# Side-chain replacements in a minibinder against a cyanobacterial DUF4367 protein

The target is a DUF4367 domain-containing protein from Cyanobacteriota, possibly one domain of a longer chain.

Target sequence: MAGNQLLKLGLIGLGMGNIVAGMPALAAPAPVFEPMIDELATSKFEIRLPTSIPADVELYPFSRPIHPGIHILTVGTTPECSGERCLAFNIVTIPEPNTWPTPEENRLTPLTPIVLGNGIQGYTAEARGFASVEWMQDGTLYILNYSTELLSFEDAIAMATSMAIEPPVSESQ

Starting minibinder, 78 residues: MKKKRTIWIMMLLDDGGLFLGAIFFDDDGKVHFVQVVSNSLDEYLDHLYDTFGLEVDVTEEQLLDEDDFFKEFIVDVN

In silico complex, binder last:
Amino acid sequence: MAGNQLLKLGLIGLGMGNIVAGMPALAAPAPVFEPMIDELATSKFEIRLPTSIPADVELYPFSRPIHPGIHILTVGTTPECSGERCLAFNIVTIPEPNTWPTPEENRLTPLTPIVLGNGIQGYTAEARGFASVEWMQDGTLYILNYSTELLSFEDAIAMATSMAIEPPVSESQ
Amino acid sequence: MKKKRTIWIMMLLDDGGLFLGAIFFDDDGKVHFVQVVSNSLDEYLDHLYDTFGLEVDVTEEQLLDEDDFFKEFIVDVN
């Protein structure tokens, strides 16, 4: 029947214009990460970075792989993040997690389900002073841990959403 | 003699609570990352024992010394 052919042709003609007009442009990682982009892009980990960090303080990122299976990018309020209260946030990247989410019987803190901006299901947990947003994407587990004194829940969700929407640093050059 | 496991533990303090994270690798090299938001280090250490058999004997002072990085410990596995 000609109906399928007409719908395909109509969608091509009209949809291309609408798609171009409605799609957001890719966004670069937050400027504070610029000195380490090449290092992160050549890492074996699929590192994802937020496009903005809505904290009104100077931030100091550094990376520290603990073991070949985990990458931790720490962002502190001092250059080497010495002392108890220097953490603004960190990003934990786990390419082959054993189990996620943690089974309910093995949890101390309840996980609250969330949906990130690109439709990815994730979880949050919060206690006084610190919280987390965690999600799995393309087989890799990402955990954004943050200071609730420096960043709001809305800030963390926006950061995690930008990480999930933008390609990993290795894919975006 | 008991089996040993290397574990890395981080504790971050705030006026209202604790953020705790632990990393260890099983015999197959698969990573376990156990993070919680808790009011009690003792409750967290009991959780590591009850769930993973890790006999972690550390104090807040050992975890708070100098920085908020993951600190390395070798522990018994039950």

The site spans several target strands and their flanking loops. Its hydrophobic residues include I66, I70, I72, I94, F130 and I143, with polar S132 and N145 among them. The binder meets this surface with three strands, while its first helix lies against target N106 to L108 and a loop near its C-terminus reaches target I66, I72 and C81.

All structures and changes in binding described here are computed from predicted interfaces, and none is measured. Each candidate is made from the working design, the best one so far, and compared with it. Replacements always refer to binder residues.

## The first helix, C-terminal loop and outer strands

The first candidate combines H47→M and F69→N. In the binder's first helix, H47 hydrogen-bonds to the backbone of target N106 and rests against N106, R107 and L108, while binder loop residue F69 touches target C81. Predicted binding is weaker, and the starting design stays. The candidate cannot be placed reliably on the target. Losing either the histidine's hydrogen bond or the phenylalanine's nonpolar surface could be responsible.

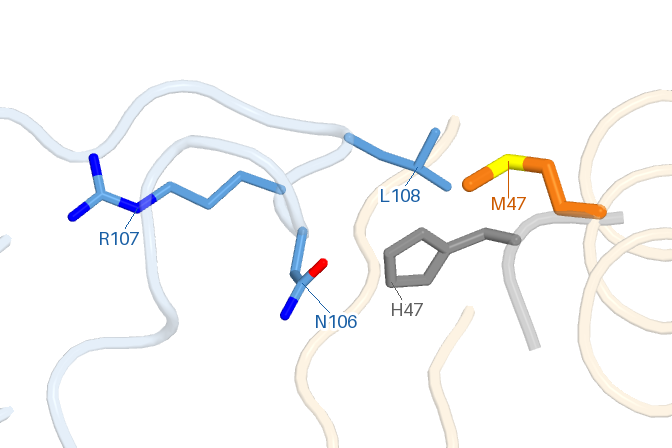
H47→M is overlaid on the earlier design's pose, with the old side chain gray, the new one orange, and target N106, R107 and L108 blue. The close-ups each come from a single predicted structure, whose polar contacts are dashed; the text goes by what most predictions agree on, which may be fewer bonds.

W8→V shrinks a first-strand side chain that lies against target I66. The result is a predicted gain, and V8 enters the working design. Valine still reaches I66, while binder D14 loses contact with target G129 and F130. Valine's preference for strands may help, but the contacts do not explain the gain.

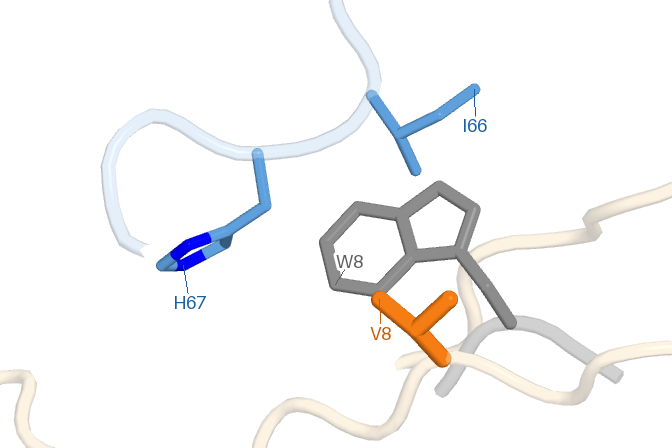
W8→V is shown beside target I66 and H67.

At the same position, V8→R exchanges the valine touching target I66 for a long, charged residue. This candidate is expected to be a much weaker binder, so V8 remains. Its placement is too uncertain to assign contacts. A charge is probably a poor partner for the isoleucine that both valine and tryptophan can cover.

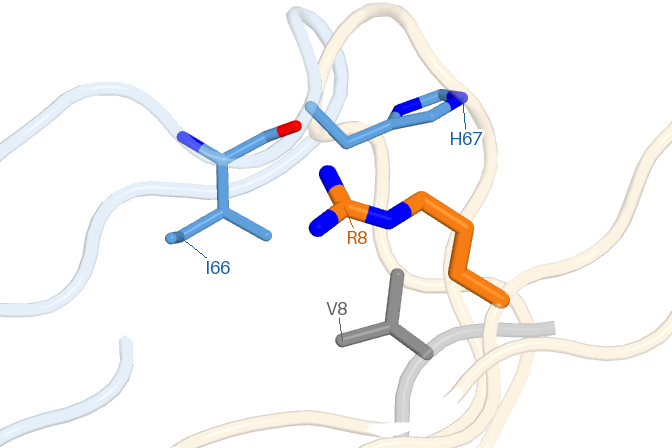
V8→R is overlaid on the earlier design's pose near target I66 and H67.

K30→L replaces a third-strand lysine that forms a salt bridge with target E96 and touches N98. A large predicted loss follows, and K30 is retained. No dependable arrangement of the complex emerges. Leucine cannot pair with a glutamate's charge, which suggests that the salt bridge helps hold this strand in place.

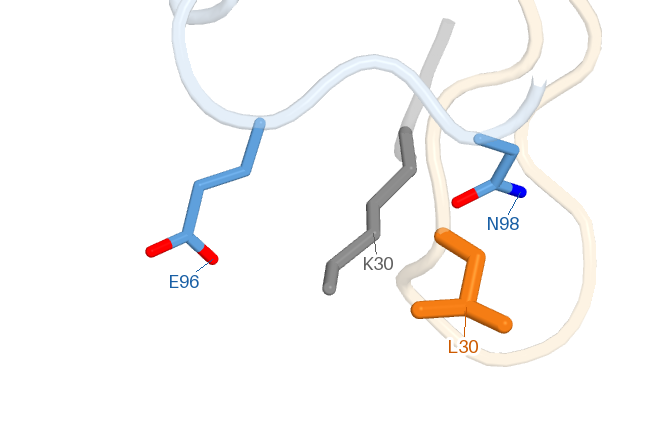
K30→L is shown with target E96 and N98.

F69→L alters the C-terminal loop, where the working design's phenylalanine contacts target T74, C81, S82, G83 and L87. Predicted binding is about the same, and F69 stays. Leucine keeps T74, S82 and G83, while binder D15 loses its salt bridge to target R85. A smaller nonpolar side chain appears adequate here.

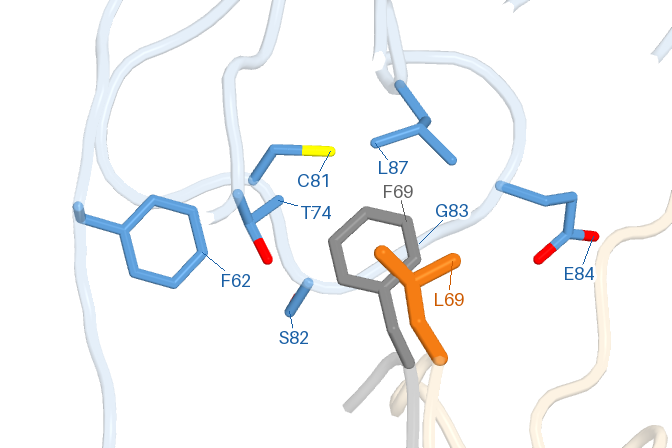
F69→L is shown among target T74, C81, S82, G83 and L87.

## The central strand

G21→Q adds a side chain to the binder's second strand, where glycine makes no consistent contact with the target. Predicted binding is much stronger, and Q21 is carried forward. The glutamine hydrogen-bonds to target N145, which binder M10 now also touches. It probably fills unused space while giving a polar target residue a matching partner.

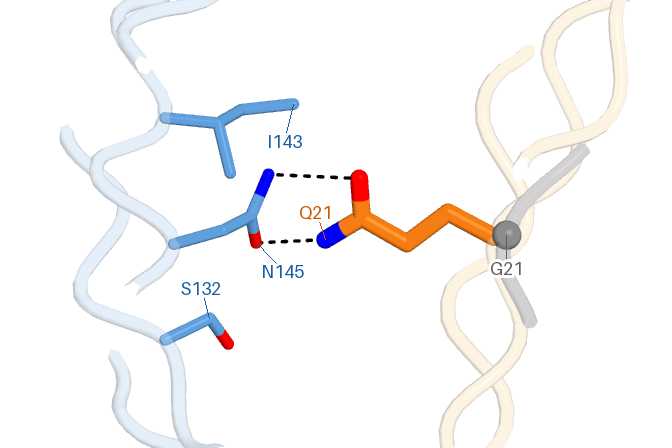
G21→Q is shown with target S132, I143 and N145.

Q21→Y puts an aromatic ring in place of the amide bonded to target N145. The predicted loss is large, and the working design keeps Q21. Tyrosine lies against target I143 and N145 without that hydrogen bond, and binder V8, L12 and F19 lose contacts elsewhere. Filling the space seems insufficient, since glutamine's slimmer shape and hydrogen bonding are likely to matter too.

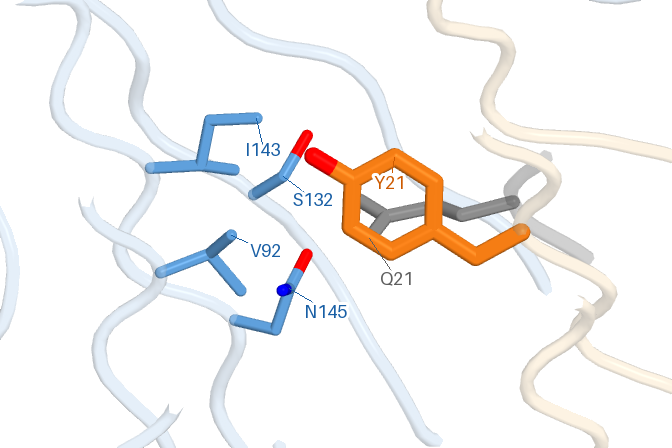
Q21→Y is shown with target V92, S132, I143 and N145.

## The third strand and C-terminal loop

The next candidate pairs V31→E with F70→L. Binder V31 touches target I94 and shares a backbone hydrogen bond with N98, while binder F70 sits against target I72 and V92. Predicted binding is much weaker, and neither replacement is kept. E31 retains a backbone bond to N98 but contacts target G69 instead of I94, and L70 trades V92 for target I66. A charge beside a hydrophobic patch and the loss of the ring are both plausible costs, which this candidate cannot separate.

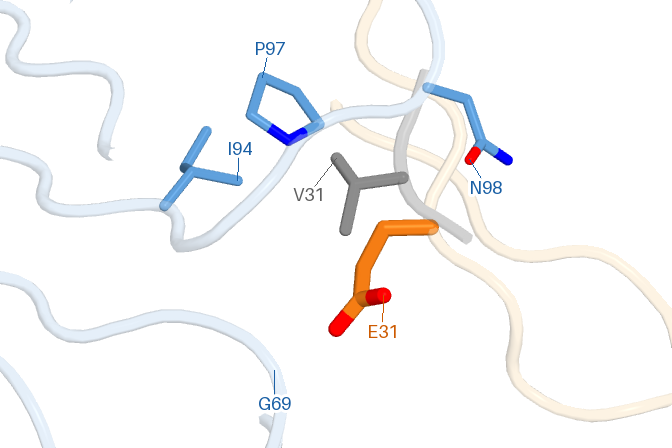
V31→E is shown with target G69, I94, P97 and N98.

F70→V changes only the phenylalanine that covers target I72 and V92. The candidate is expected to be a weaker binder, so F70 remains. Valine touches target I66 in place of those residues, and binder E66 loses a backbone hydrogen bond to target S82. Neither valine nor leucine reaches V92, suggesting that this position benefits from the ring's length.

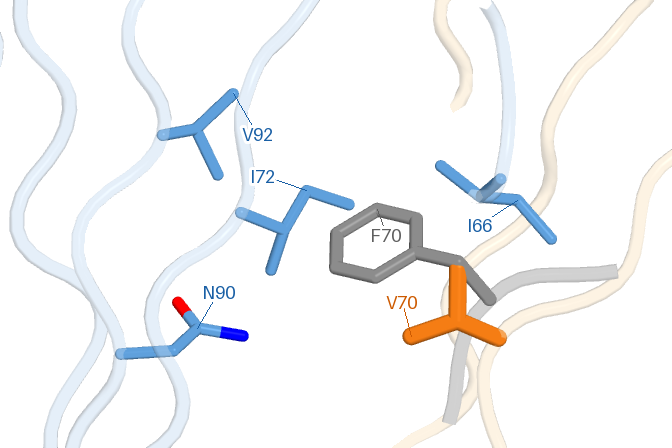
F70→V is shown with target I66, I72, N90 and V92.

V36→R lengthens a third-strand residue that only grazes target T109. It brings a large predicted loss and is set aside. The arginine nevertheless forms a salt bridge with target E134, a hydrogen bond with S132 and a backbone hydrogen bond with T109. Meanwhile, binder V8, M10 and L12 lose contact with target I70, N145 and E84, respectively. Accommodating a bulky charge may shift the binder and cost more than the new bonds return.

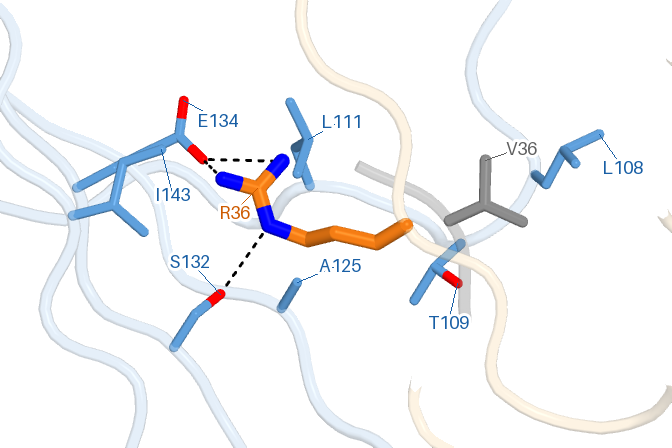
V36→R is shown with target L108, T109, S132 and E134.

## Around the target's R128 loop

D14→H replaces a first-strand aspartate that touches target G129 and sits near the similarly charged E149. Predicted binding is stronger, and H14 joins the working design. Histidine contacts target R128, G129, F130 and E149, and hydrogen-bonds to E149. The likely benefit is that a repulsion gives way to a favorable polar contact, with added packing from the ring.

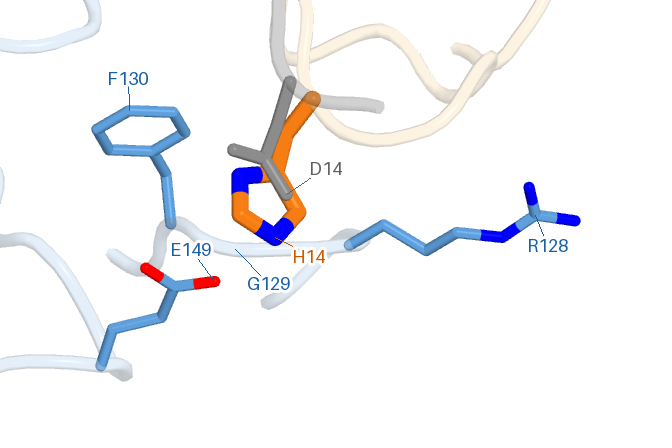
D14→H is shown with target R128, G129, F130 and E149.

G17→E comes together with F69→L. Binder G17 makes only marginal contact with target R128, and F69 covers target T74, C81 to G83, and L87. The prediction is essentially unchanged, and neither replacement is adopted. E17 rests against R128 and hydrogen-bonds to its backbone, while L69 contacts S82, G83 and L87. Because F69→L alone is neutral in an earlier design, the glutamate probably adds little despite its new bond.

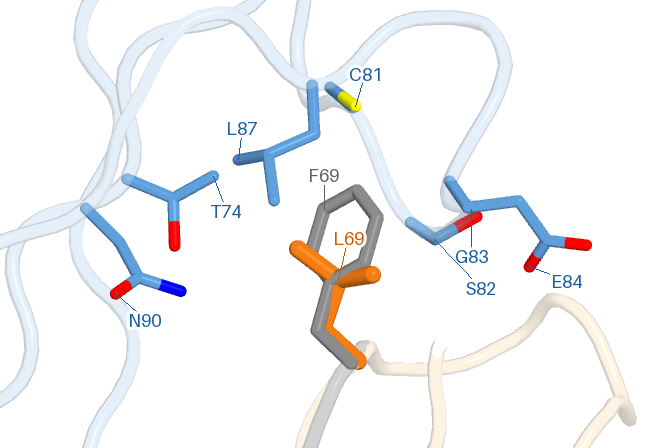
F69→L is shown with target T74, S82, G83, L87 and N90.

## The edges of the sheet and their surroundings

V31→A and D67→G shorten two side chains at once. Binder V31 contacts target I94 and pairs with the backbone of N98, while binder D67 has a backbone hydrogen bond with target R64. Together they give a predicted gain, and both are kept. A31 preserves the backbone pairing, binder F33 takes up contact with I94, and G67 only brushes target R64 and S82. Hydrogen bonding to target T109 passes from binder V37 to Q35. The smaller residues may let the interface settle better, though neither can be credited alone.

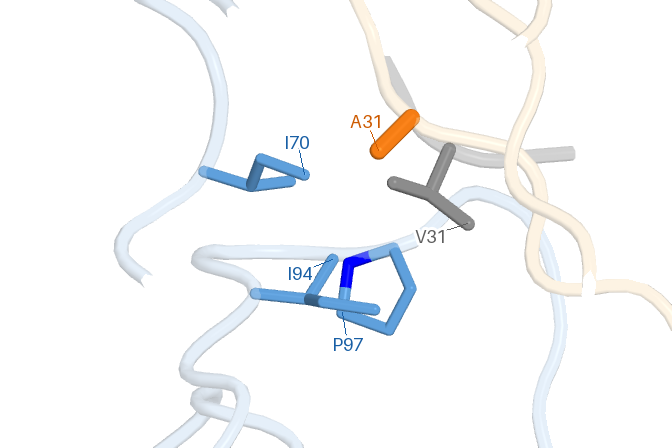
V31→A is shown with target I70, I94 and P97.

L12→F enlarges a first-strand residue lying among target E84, L87 and F130. Predicted binding weakens, and L12 is retained. Phenylalanine keeps L87 and F130 but loses E84, and binder Q21, F33 and F69 lose contact with target I143, I94 and S82, respectively. The ring may be too bulky for a space that leucine fits.

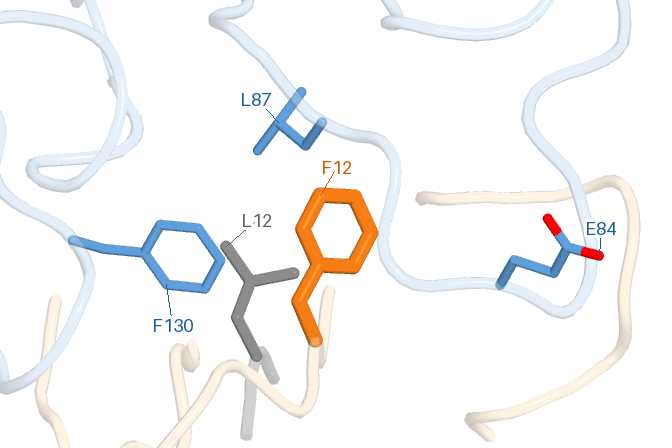
L12→F is shown with target E84, L87 and F130.

Another candidate combines V8→W, V36→G and T51→K. In the working design, V8 touches target I66, V36 touches target A125, and helix residue T51 touches target N106. The combination is expected to be a stronger binder, and all three replacements are kept. W8 spreads across target I66, H67 and I70, G36 lies at the edge of contact with L108 and T109, and K51 hydrogen-bonds to the backbone of target E105. Binder A31 also gains backbone pairing with target E96. Any of these could contribute, and since valine outranks tryptophan when position 8 changes alone, the gain cannot be assigned to W8.

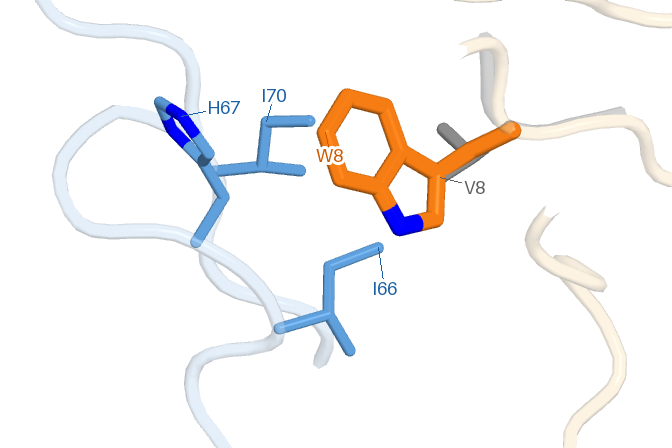
V8→W is shown with target I66, H67 and I70.

## The whole interface

This last candidate is the best overall, with much stronger predicted binding than the start. It carries D14→H, G21→Q, V31→A, V36→G, T51→K and D67→G, and position 8 is again tryptophan.

Final sequence: MKKKRTIWIMMLLHDGGLFLQAIFFDDDGKAHFVQGVSNSLDEYLDHLYDKFGLEVDVTEEQLLDEGDFFKEFIVDVN

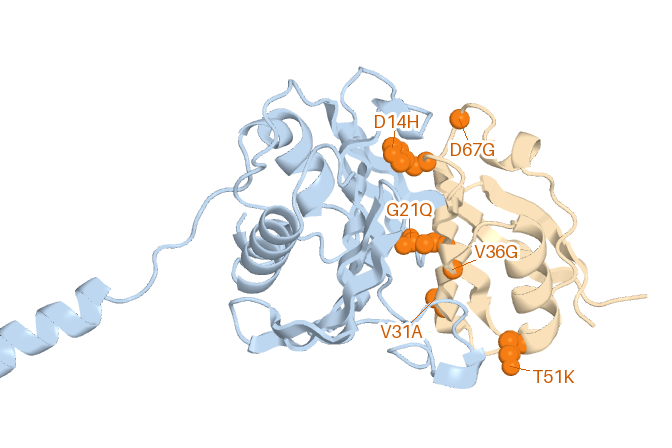
The final complex shows the target in pale blue and the binder in pale orange, with side chains that differ from the start as orange spheres.

The predictions favor a binder that covers the target's hydrophobic strands and supplies well-placed polar partners. The clearest polar preferences are glutamine at binder position 21 facing target N145, histidine at 14 beside target E149, and lysine at 30 paired with target E96. For nonpolar contact, they favor leucine at 12 against target L87 and F130, and phenylalanine at 70 against target I72 and V92. Position 8 accepts valine or tryptophan, and position 69 phenylalanine or leucine.

Binder F19, I23, F25 and F33 also cover the target's strands in the modelled complex, although they are never varied. Small residues at 31, 36 and 67, histidine at 47 and lysine at 51 are supported only by candidates with several replacements.

The predictions disfavor arginine at 8 or 36, phenylalanine at 12, tyrosine at 21, leucine at 30, valine at 70, and aspartate at 14 near target E149. They also caution against judging a replacement by its own contacts, since a bulky residue can form new bonds while the rest of the interface loses its fit.